# An antibody at the helices and loop of a Campylobacter DUF1018 protein

A tyrosine sits on one helix of our site, with neighbouring helical surface to one side and a loop to the other. It belongs to a DUF1018 domain-containing protein from Campylobacter, and our binder was an antibody Fv. Every structure and outcome here was predicted by computer, and none has been tested experimentally.

The target sequence: MTEKQAMLRRQLLSKIHTHKRYKELKASDAWETFLDCHFKICSSAKLSIKELYSCLDLLNGAINSVDEIDFKGREVIARDKKAISSAAQVDRIKELMKIIGWDELRLKKFVIKQLKIIADPFKMSVKNSSKLIYILGKIAKDKKA

The starting antibody: VH: QVQLQESGPGLVAPSQSLSITCTVSGFSLSSYSFNWVRQPPGKGLEWLGMIGAGEDEYYNSALKSRLSISKDNSKSQVFLKMNSLHTDDTARYYCARIGRPYRYYWGQGTTLTVSS VL: DIVLTQSPASLSASVGETVTITCRASGNVGFYLAWYQQKQGKSPQLLVYSVFLLEDGVPSRFSGSGSGTQYSLKINSLQPEDFGSYYCQHYDENPWTFGGGTKLEIK

Predicted structure:
């Protein structure tokens, strides 16, 4: 996935997540049901660019259903799992480090020793960065009092 | 298979009204938005307006006072009506459904000539 | 309403040449710009959406670029089947509008 495609995806996701109808669905605990109904998935982050456009059309009331699932576009996203972590994932890791009170050395030790991942925690795969974010999120939750 | 077919009167006198019908098949009319686009002979495309799945209507601001778009879901038809015709309204008129990836599914168009 | 201004209005070029068509928007349309090709006597066909994404089946010699209010369509190594008219269209806020078109003629 190119940098332009990643920028477009972020903008479309931002339009979806700031949409009035999205906020209403999210508040009613209906967002994942909406995605499952129209796209057979539970996360908008897994939608292709074509499907993100369709999602906005649904929210805007321009359409009430979608023609088909974009399996080819979803394969592009799945292959991007081998890409290094995004700026957003790095920012989230750094935010969690601040909450927990860890420096970079502590983070590197944690990743190598506890997660058994031999990589730079800021240049890991998307998949491993997501694992780290999840685990750091649990640690940050335990740290709060 | 998605199909759209425009039909209209072909020839109309100035100051009269136009009604063009788009008959659709291969999908539910109530689930999609429809656009009307025209093209005068030898000239470019002009977007006229659309009707959404929720039946909200949007029109080209220059033509809004003369245009009306409607649909009849039971007949699988979308209608374009235009009043107070001028010779400048001579064009090929297309209906189009928005599809993926942001592709209009176009009809073949129907020609309108406005002439006395 | 956003006005799209295409240039040139017409263009003659030989097979094998590279041509560029431009589209200027009266306001920022972001990524929400498409390019259509229309061959004589036929309906318009989508070439490019989101400024730079090729529709399925469109040859890679077509490319789109631009941002904000300035956009272009580039055709490398022009082929005989590429002659016809080209239109930009925005699909940001309503109303959606088309550019005035560019007629591409083969010398």
């Amino acid at each position: 996935m190119t940098e332009k495609q990643a920028m477009l995806r972020r903008q479309l996701l931002s339009k979806i997540h700031t949409h009035k109808r999205y906020k209403e669905l999210k508040a009613s605990d209906a967002w994942e049901t909406f995605l499952d109904c129209h796209f057979k998935i539970c996360s908008s982050a897994k939608l292709s660019i074509k499907e993100l456009y369709s999602c906005l059309d649904l929210l805007n009331g321009a359409i009430n259903s979608v023609d088909e699932i974009d399996f080819k576009g979803r394969e592009v996203i799945a292959r991007d799992k081998k890409a290094i972590s995004s700026a957003a994932q790095v920012d989230r890791i750094k935010e969690l480090m601040k909450i927990i009170g860890w420096d970079e050395l502590r983070l590197k030790k944690f990743v190598i020793k506890q997660l058994k991942i031999i990589a730079d925690p800021f240049k890991m795969s998307v998949k491993n960065s997501s694992k780290l974010i999840y685990i750091l999120g649990k640690i940050a939750k335990d740290k709060k009092a | 298979q998605v199909q759209l077919q425009e039909s209209g009167p072909g020839l109309v006198a100035p100051s009269q009204s136009l009604s063009i019908t788009c008959t659709v098949s291969g999908f539910s009319l109530s689930s999609y938005s429809f656009n009307w686009v025209r093209q005068p002979p030898g000239k470019g495309l002009e977007w006229l307006g659309m009707i959404g799945a929720g039946e909200d209507e949007y029109y080209n601001s220059a033509l809004k006072s003369r245009l009306s778009i409607s649909k009849d879901n039971s007949k699988s038809q979308v209608f374009l009506k235009m009043n107070s015709l001028h010779t400048d309204d001579t064009a090929r008129y297309y209906c189009a459904r928005i599809g993926r990836p942001y592709r209009y599914y176009w009809g073949q168009g129907t020609t309108l000539t406005v002439s006395s | 309403d956003i006005v799209l201004t295409q240039s040139p209005a017409s263009l003659s070029a030989s097979v094998g040449e590279t041509v560029t068509i431009t589209c200027r928007a009266s306001g920022n349309v972001g990524f929400y710009l498409a390019w259509y090709q229309q061959k004589q006597g036929k309906s318009p066909q989508l070439l490019v959406y989101s400024v730079f994404l090729l529709e399925d089946g469109v040859p890679s010699r077509f490319s789109g670029s631009g941002s904000g209010t300035q956009y272009s369509l580039k055709i490398n190594s022009l082929q005989p089947e590429d002659f016809g008219s080209y239109y930009c269209q925005h699909y940001d806020e309503n109303p959606w509008t088309f550019g005035g078109g560019t007629k591409l003629e083969i010398k």

Numbering runs sequentially along each chain, without an antibody numbering scheme. I'll label antibody residues heavy-chain or light-chain; the others are the target's.

That tyrosine is Y53. At the start, light-chain S50 and Y91 hydrogen-bonded to it, while other light-chain residues covered the helix from K4 to K15. The heavy chain met the loop from A62 to D67. Each design was made from the running best and compared with it.

## The light-chain aromatics and the loop's edge

Design 1 combined heavy-chain R100→K with light-chain F31→Y/Y91→F, and predicted affinity was lower. Heavy-chain R100 had rested against K50, light-chain F31 against M7, L8 and Q11, and light-chain Y91 against Y53. Phenylalanine lacks the hydroxyl that bonded to Y53, which may have mattered, but the new complex was too uncertain to read. We kept the starting antibody.

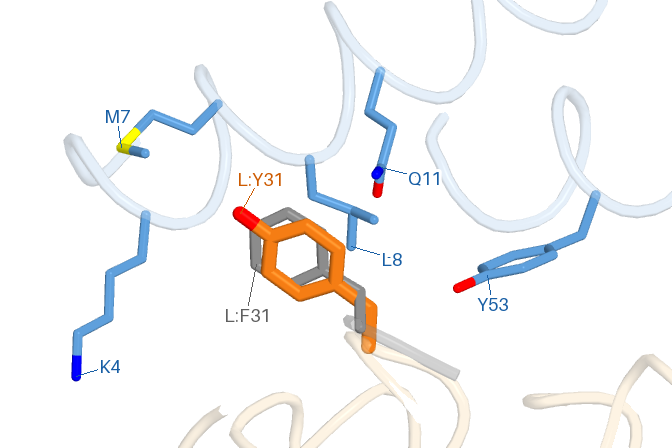
Light-chain F31→Y near target M7, L8, Q11 and Y53, with the old side chain gray, the new one orange and target residues blue. Dashes in these pictures mark polar contacts in a single prediction; the discussion ignores those that don't recur across predictions.

Design 2 made one mutation, heavy-chain G52→L in CDR-H2, and it was predicted to be helpful. Glycine had only grazed A62, whereas leucine lay against both G61 and A62. Those small residues leave the loop's surface accessible, and a hydrophobic side chain probably gained by covering it. Although light-chain Y32 lost touch with L12, this became the running best.

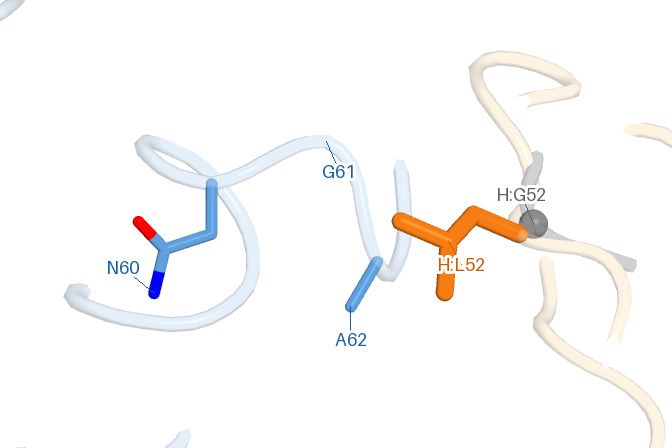
Heavy-chain G52→L beside target N60, G61 and A62.

Design 3 tried light-chain F31→W/D56→N/Y91→F, and predicted affinity fell. Tryptophan kept L8 and hydrogen-bonded to Q11, but gave up M7. The neutral asparagine could not keep the salt bridge to K50, and the phenylalanine no longer held Y53. Any of these losses could have contributed, and the mutations were dropped.

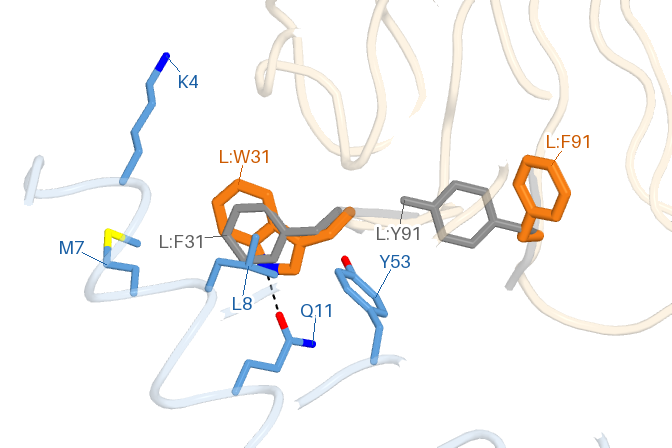
Light-chain F31→W/Y91→F with target M7, L8, Q11 and Y53.

Design 4, heavy-chain S33→E with light-chain F52→Y/Y91→L, was predicted to be very harmful. The serine had hydrogen-bonded to the backbone of A62, the phenylalanine had covered K4, Q5 and L8, and the tyrosine had held Y53. Separate parts of the interface changed together and no reliable arrangement emerged, so I can't assign blame. Design 2 stayed.

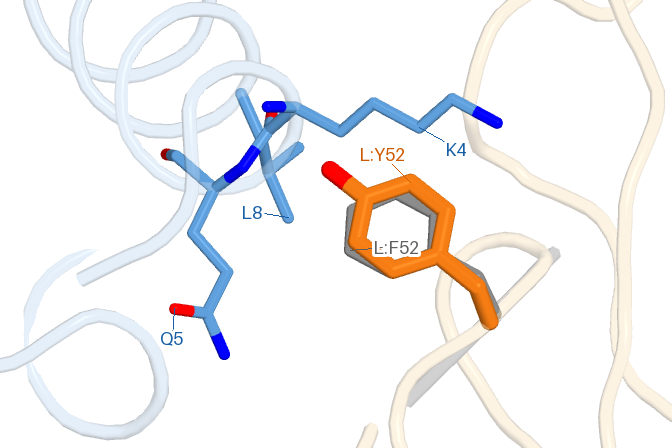
Light-chain F52→Y beside target K4, Q5 and L8.

## Around N64 and the helical face

Design 5 brought heavy-chain A53→T/R100→Q and light-chain Y32→F/E93→G, and predicted affinity was higher. Threonine kept alanine's backbone bond to G61 and its contact with I63, adding hydrogen bonds to N64 and the G61 backbone. Its hydroxyl and methyl seem suited to a loop offering both polar and nonpolar surface. The arginine had only brushed the helix around Y53; glutamine instead lay against I63 and D67 and bonded to the backbone of S65 and D67.

In the light chain, phenylalanine gave up the hydrogen bond to Q11 but picked up L12. Position 93 made no lasting contact either way, though neighbouring light-chain D92 gained a salt bridge to K15. The credit can't be divided, and all four mutations went into the running best.

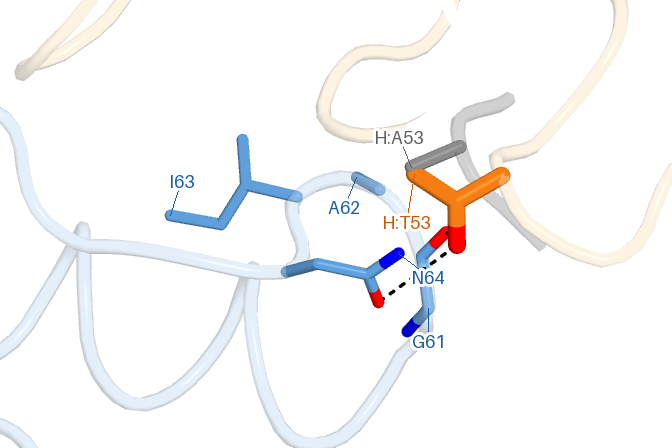
Heavy-chain A53→T against target G61, A62, I63 and N64.

Design 6 was heavy-chain S30→N, in CDR-H1, and it was predicted to be harmless, with no gain either. Both residues hydrogen-bonded to N64 through their backbone, which probably explains why the side chain mattered little. We stayed with design 5.

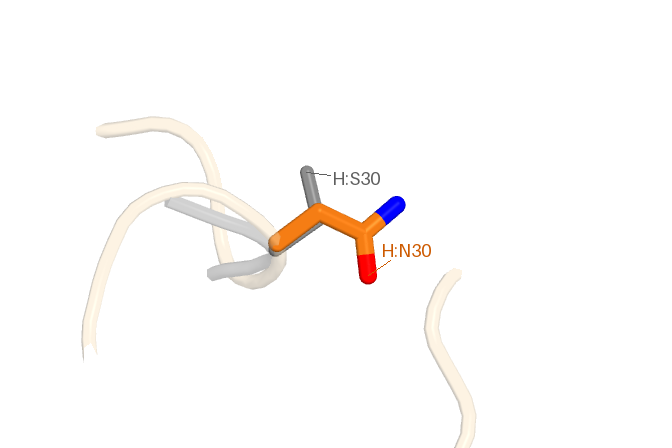
Heavy-chain S30→N, with no target residue close enough to be drawn.

With heavy-chain S30→T/S31→N and light-chain F31→L, design 7 left predicted affinity about the same. The backbone bonds to N64 survived, and asparagine added packing against N64 and S65. Leucine kept L8 and Q11 but no longer reached M7. A gain may have offset a loss, or both may have been minor. Nothing was carried forward.

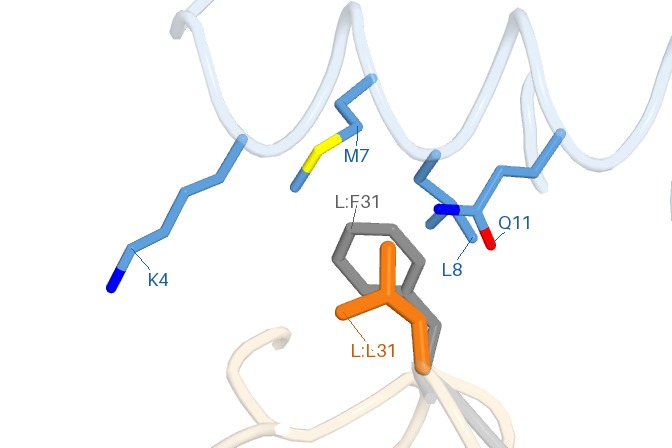
Light-chain F31→L facing target K4, M7, L8 and Q11.

Design 8 changed only light-chain F32→M, in CDR-L1, and predicted affinity was essentially unchanged. Methionine let go of Q11 and L12 while keeping K15 and Y53. Apparently a flexible hydrophobic side chain could stand in for the ring. Design 5 remained the running best.

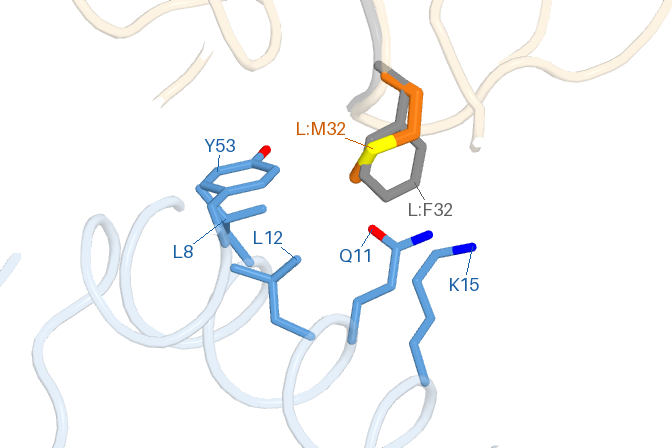
Light-chain F32→M among target L8, Q11, L12, K15 and Y53.

## CDR-H1 and CDR-H3

For design 9, heavy-chain S31→P/Y32→V/Q100→A with light-chain S50→L, predicted affinity was far lower. The old residues had hydrogen-bonded, respectively, to N64, to D67, to the backbone of S65 and D67, and to Y53. None of the new side chains can make such bonds, and proline also restricts the backbone. That is a plausible explanation, but no dependable structure was there to confirm it. We set these aside.

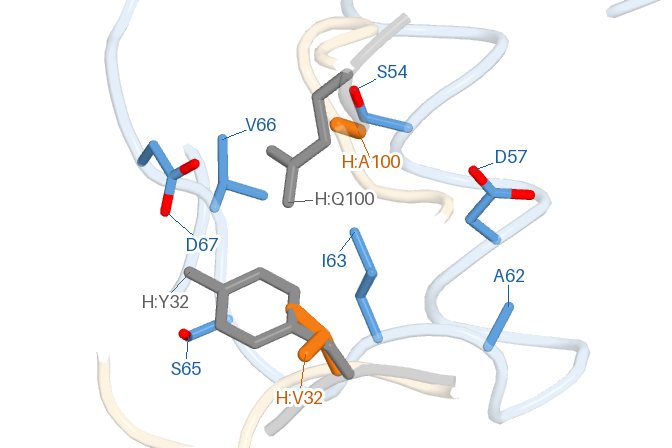
Heavy-chain Y32→V/Q100→A near target S54, D57, I63, S65 and D67.

Design 10, heavy-chain S31→N/P101→S/Y102→Q, was predicted to be helpful. Asparagine again kept the backbone bond and added packing on N64 and S65. Serine only skimmed K50 and Y53, where proline had packed, and position 102 had no stable contact before or after. Meanwhile heavy-chain Q100 left S65 and D67 to lie against K50 and hydrogen-bond to S54.

Perhaps removing proline let CDR-H3 settle differently. The same asparagine had brought no net gain in design 7, so I wouldn't credit it alone. All three mutations entered the running best.

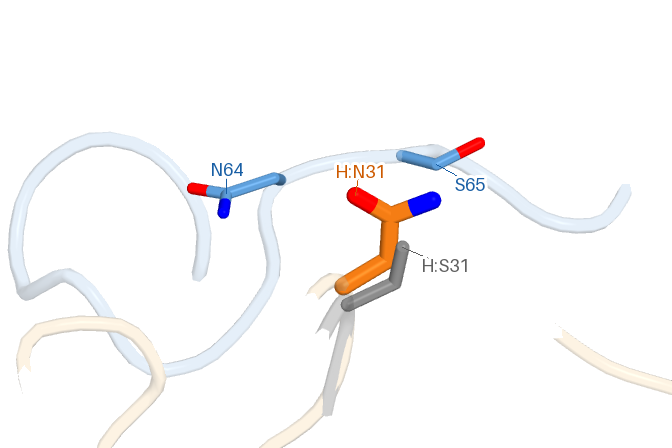
Heavy-chain S31→N beside target N64 and S65.

Design 11 introduced heavy-chain S33→V/T53→L/I98→A/S101→W, and predicted affinity dropped sharply. Valine and leucine still packed on the loop, but lost the hydroxyl bonds to A62, G61 and N64. Alanine gave up isoleucine's contacts with D57 and I63, and the salt bridge from heavy-chain R97 to D67 disappeared. Tryptophan reached K50, S54, E68 and D70, which evidently did not compensate. We kept design 10.

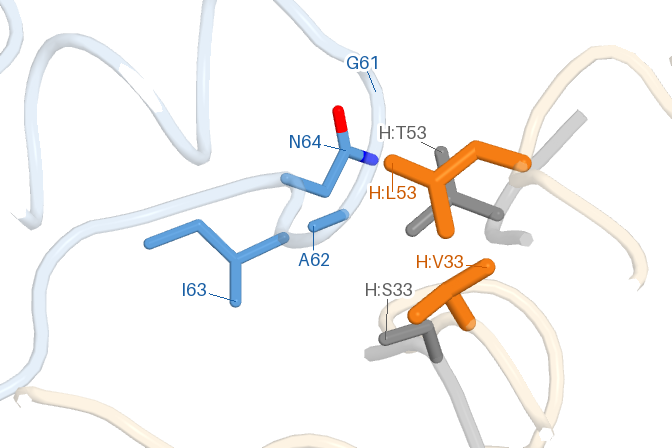
Heavy-chain S33→V/T53→L along target G61, A62, I63 and N64.

## Around Y53 and A62

Design 12 paired heavy-chain L52→R with light-chain F31→M/Y49→F/Y91→W, a set predicted to be strongly harmful. Arginine traded packing on A62 for a bond to the N60 backbone, while methionine preserved the old contacts with M7, L8 and Q11. The framework phenylalanine lost K50 and scarcely met Y53, and tryptophan left Y53 altogether. Heavy-chain R103 also came near the like-charged K50. A loosened hold around Y53 and K50 was a likely contributor, and the set was discarded.

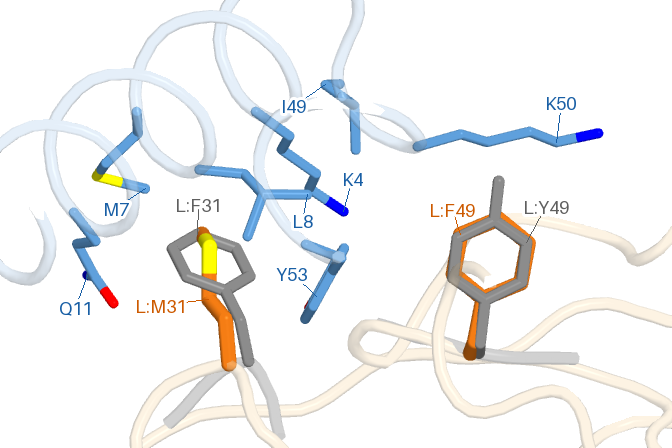
Light-chain F31→M/Y49→F with target M7, L8, Q11, K50 and Y53.

Predicted affinity was much lower for design 13, heavy-chain N31→L/S33→Y with light-chain E55→Y. Leucine kept the backbone bond to N64 but stopped packing on it. At heavy-chain position 33, tyrosine reached I63 but lost serine's side-chain bond to A62. Heavy-chain I98 came away from D57 and I63, possibly crowded by the ring. Light-chain position 55 lost only a faint contact with K50. The running best did not change.

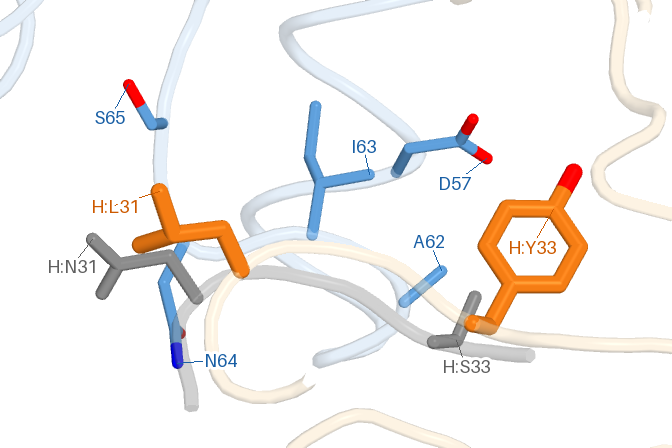
Heavy-chain N31→L/S33→Y near target D57, A62, I63, N64 and S65.

Design 14 combined heavy-chain S33→G/Q100→Y with light-chain F31→L/V51→A, and was predicted to be harmful. Glycine kept only the backbone bond to A62, and tyrosine lost glutamine's contacts with K50 and S54. Leucine held just L8, and light-chain position 51 stayed out of contact. Since that leucine had been tolerated in design 7, I suspect the heavy-chain losses. These mutations were not kept.

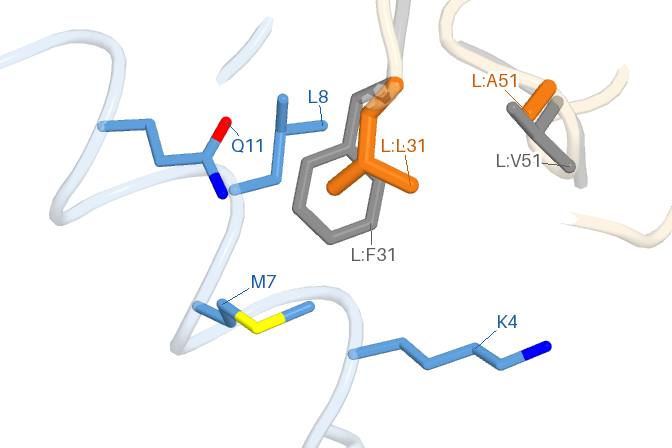
Light-chain F31→L/V51→A near target K4, M7, L8 and Q11.

## The whole interface

The overall best was design 10, carrying heavy-chain S31→N/G52→L/A53→T/R100→Q/P101→S/Y102→Q and light-chain Y32→F/E93→G. Its predicted affinity was far higher than the starting antibody's, although the modelled interface was only moderately confident.

Its sequence: VH: QVQLQESGPGLVAPSQSLSITCTVSGFSLSNYSFNWVRQPPGKGLEWLGMILTGEDEYYNSALKSRLSISKDNSKSQVFLKMNSLHTDDTARYYCARIGQSQRYYWGQGTTLTVSS VL: DIVLTQSPASLSASVGETVTITCRASGNVGFFLAWYQQKQGKSPQLLVYSVFLLEDGVPSRFSGSGSGTQYSLKINSLQPEDFGSYYCQHYDGNPWTFGGGTKLEIK

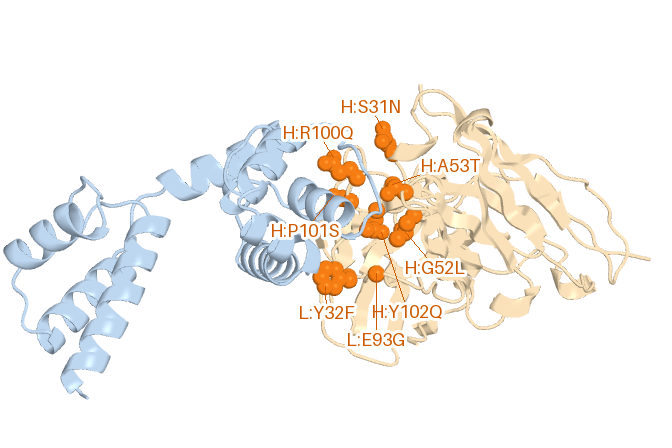
The final complex, with the target pale blue, the antibody pale orange and side chains that differ from the start as orange spheres.

So what does this target want? On the G61 to N64 loop, the predictions favor backbone pairing, small hydroxyl side chains at heavy-chain 33 and 53, and leucine at heavy-chain 52, the only gain traced to a single mutation. Nearby, they favor keeping heavy-chain I98 against I63 and a glutamine at heavy-chain 100.

Around Y53, they favor light-chain Y49, S50 and Y91, with hydrophobic side chains at light-chain 31 and 32 covering the adjoining helix. Opposite charges complete the interface: heavy-chain R97 with D67, light-chain D56 with K50, and light-chain D92 with K15.

Heavy-chain 30 tolerated other small polar residues. The mutations to be wary of are those that remove these hydrogen bonds and salt bridges, particularly at heavy-chain S33 and light-chain Y91. Every design that replaced either had lower predicted affinity, though neither was ever changed alone.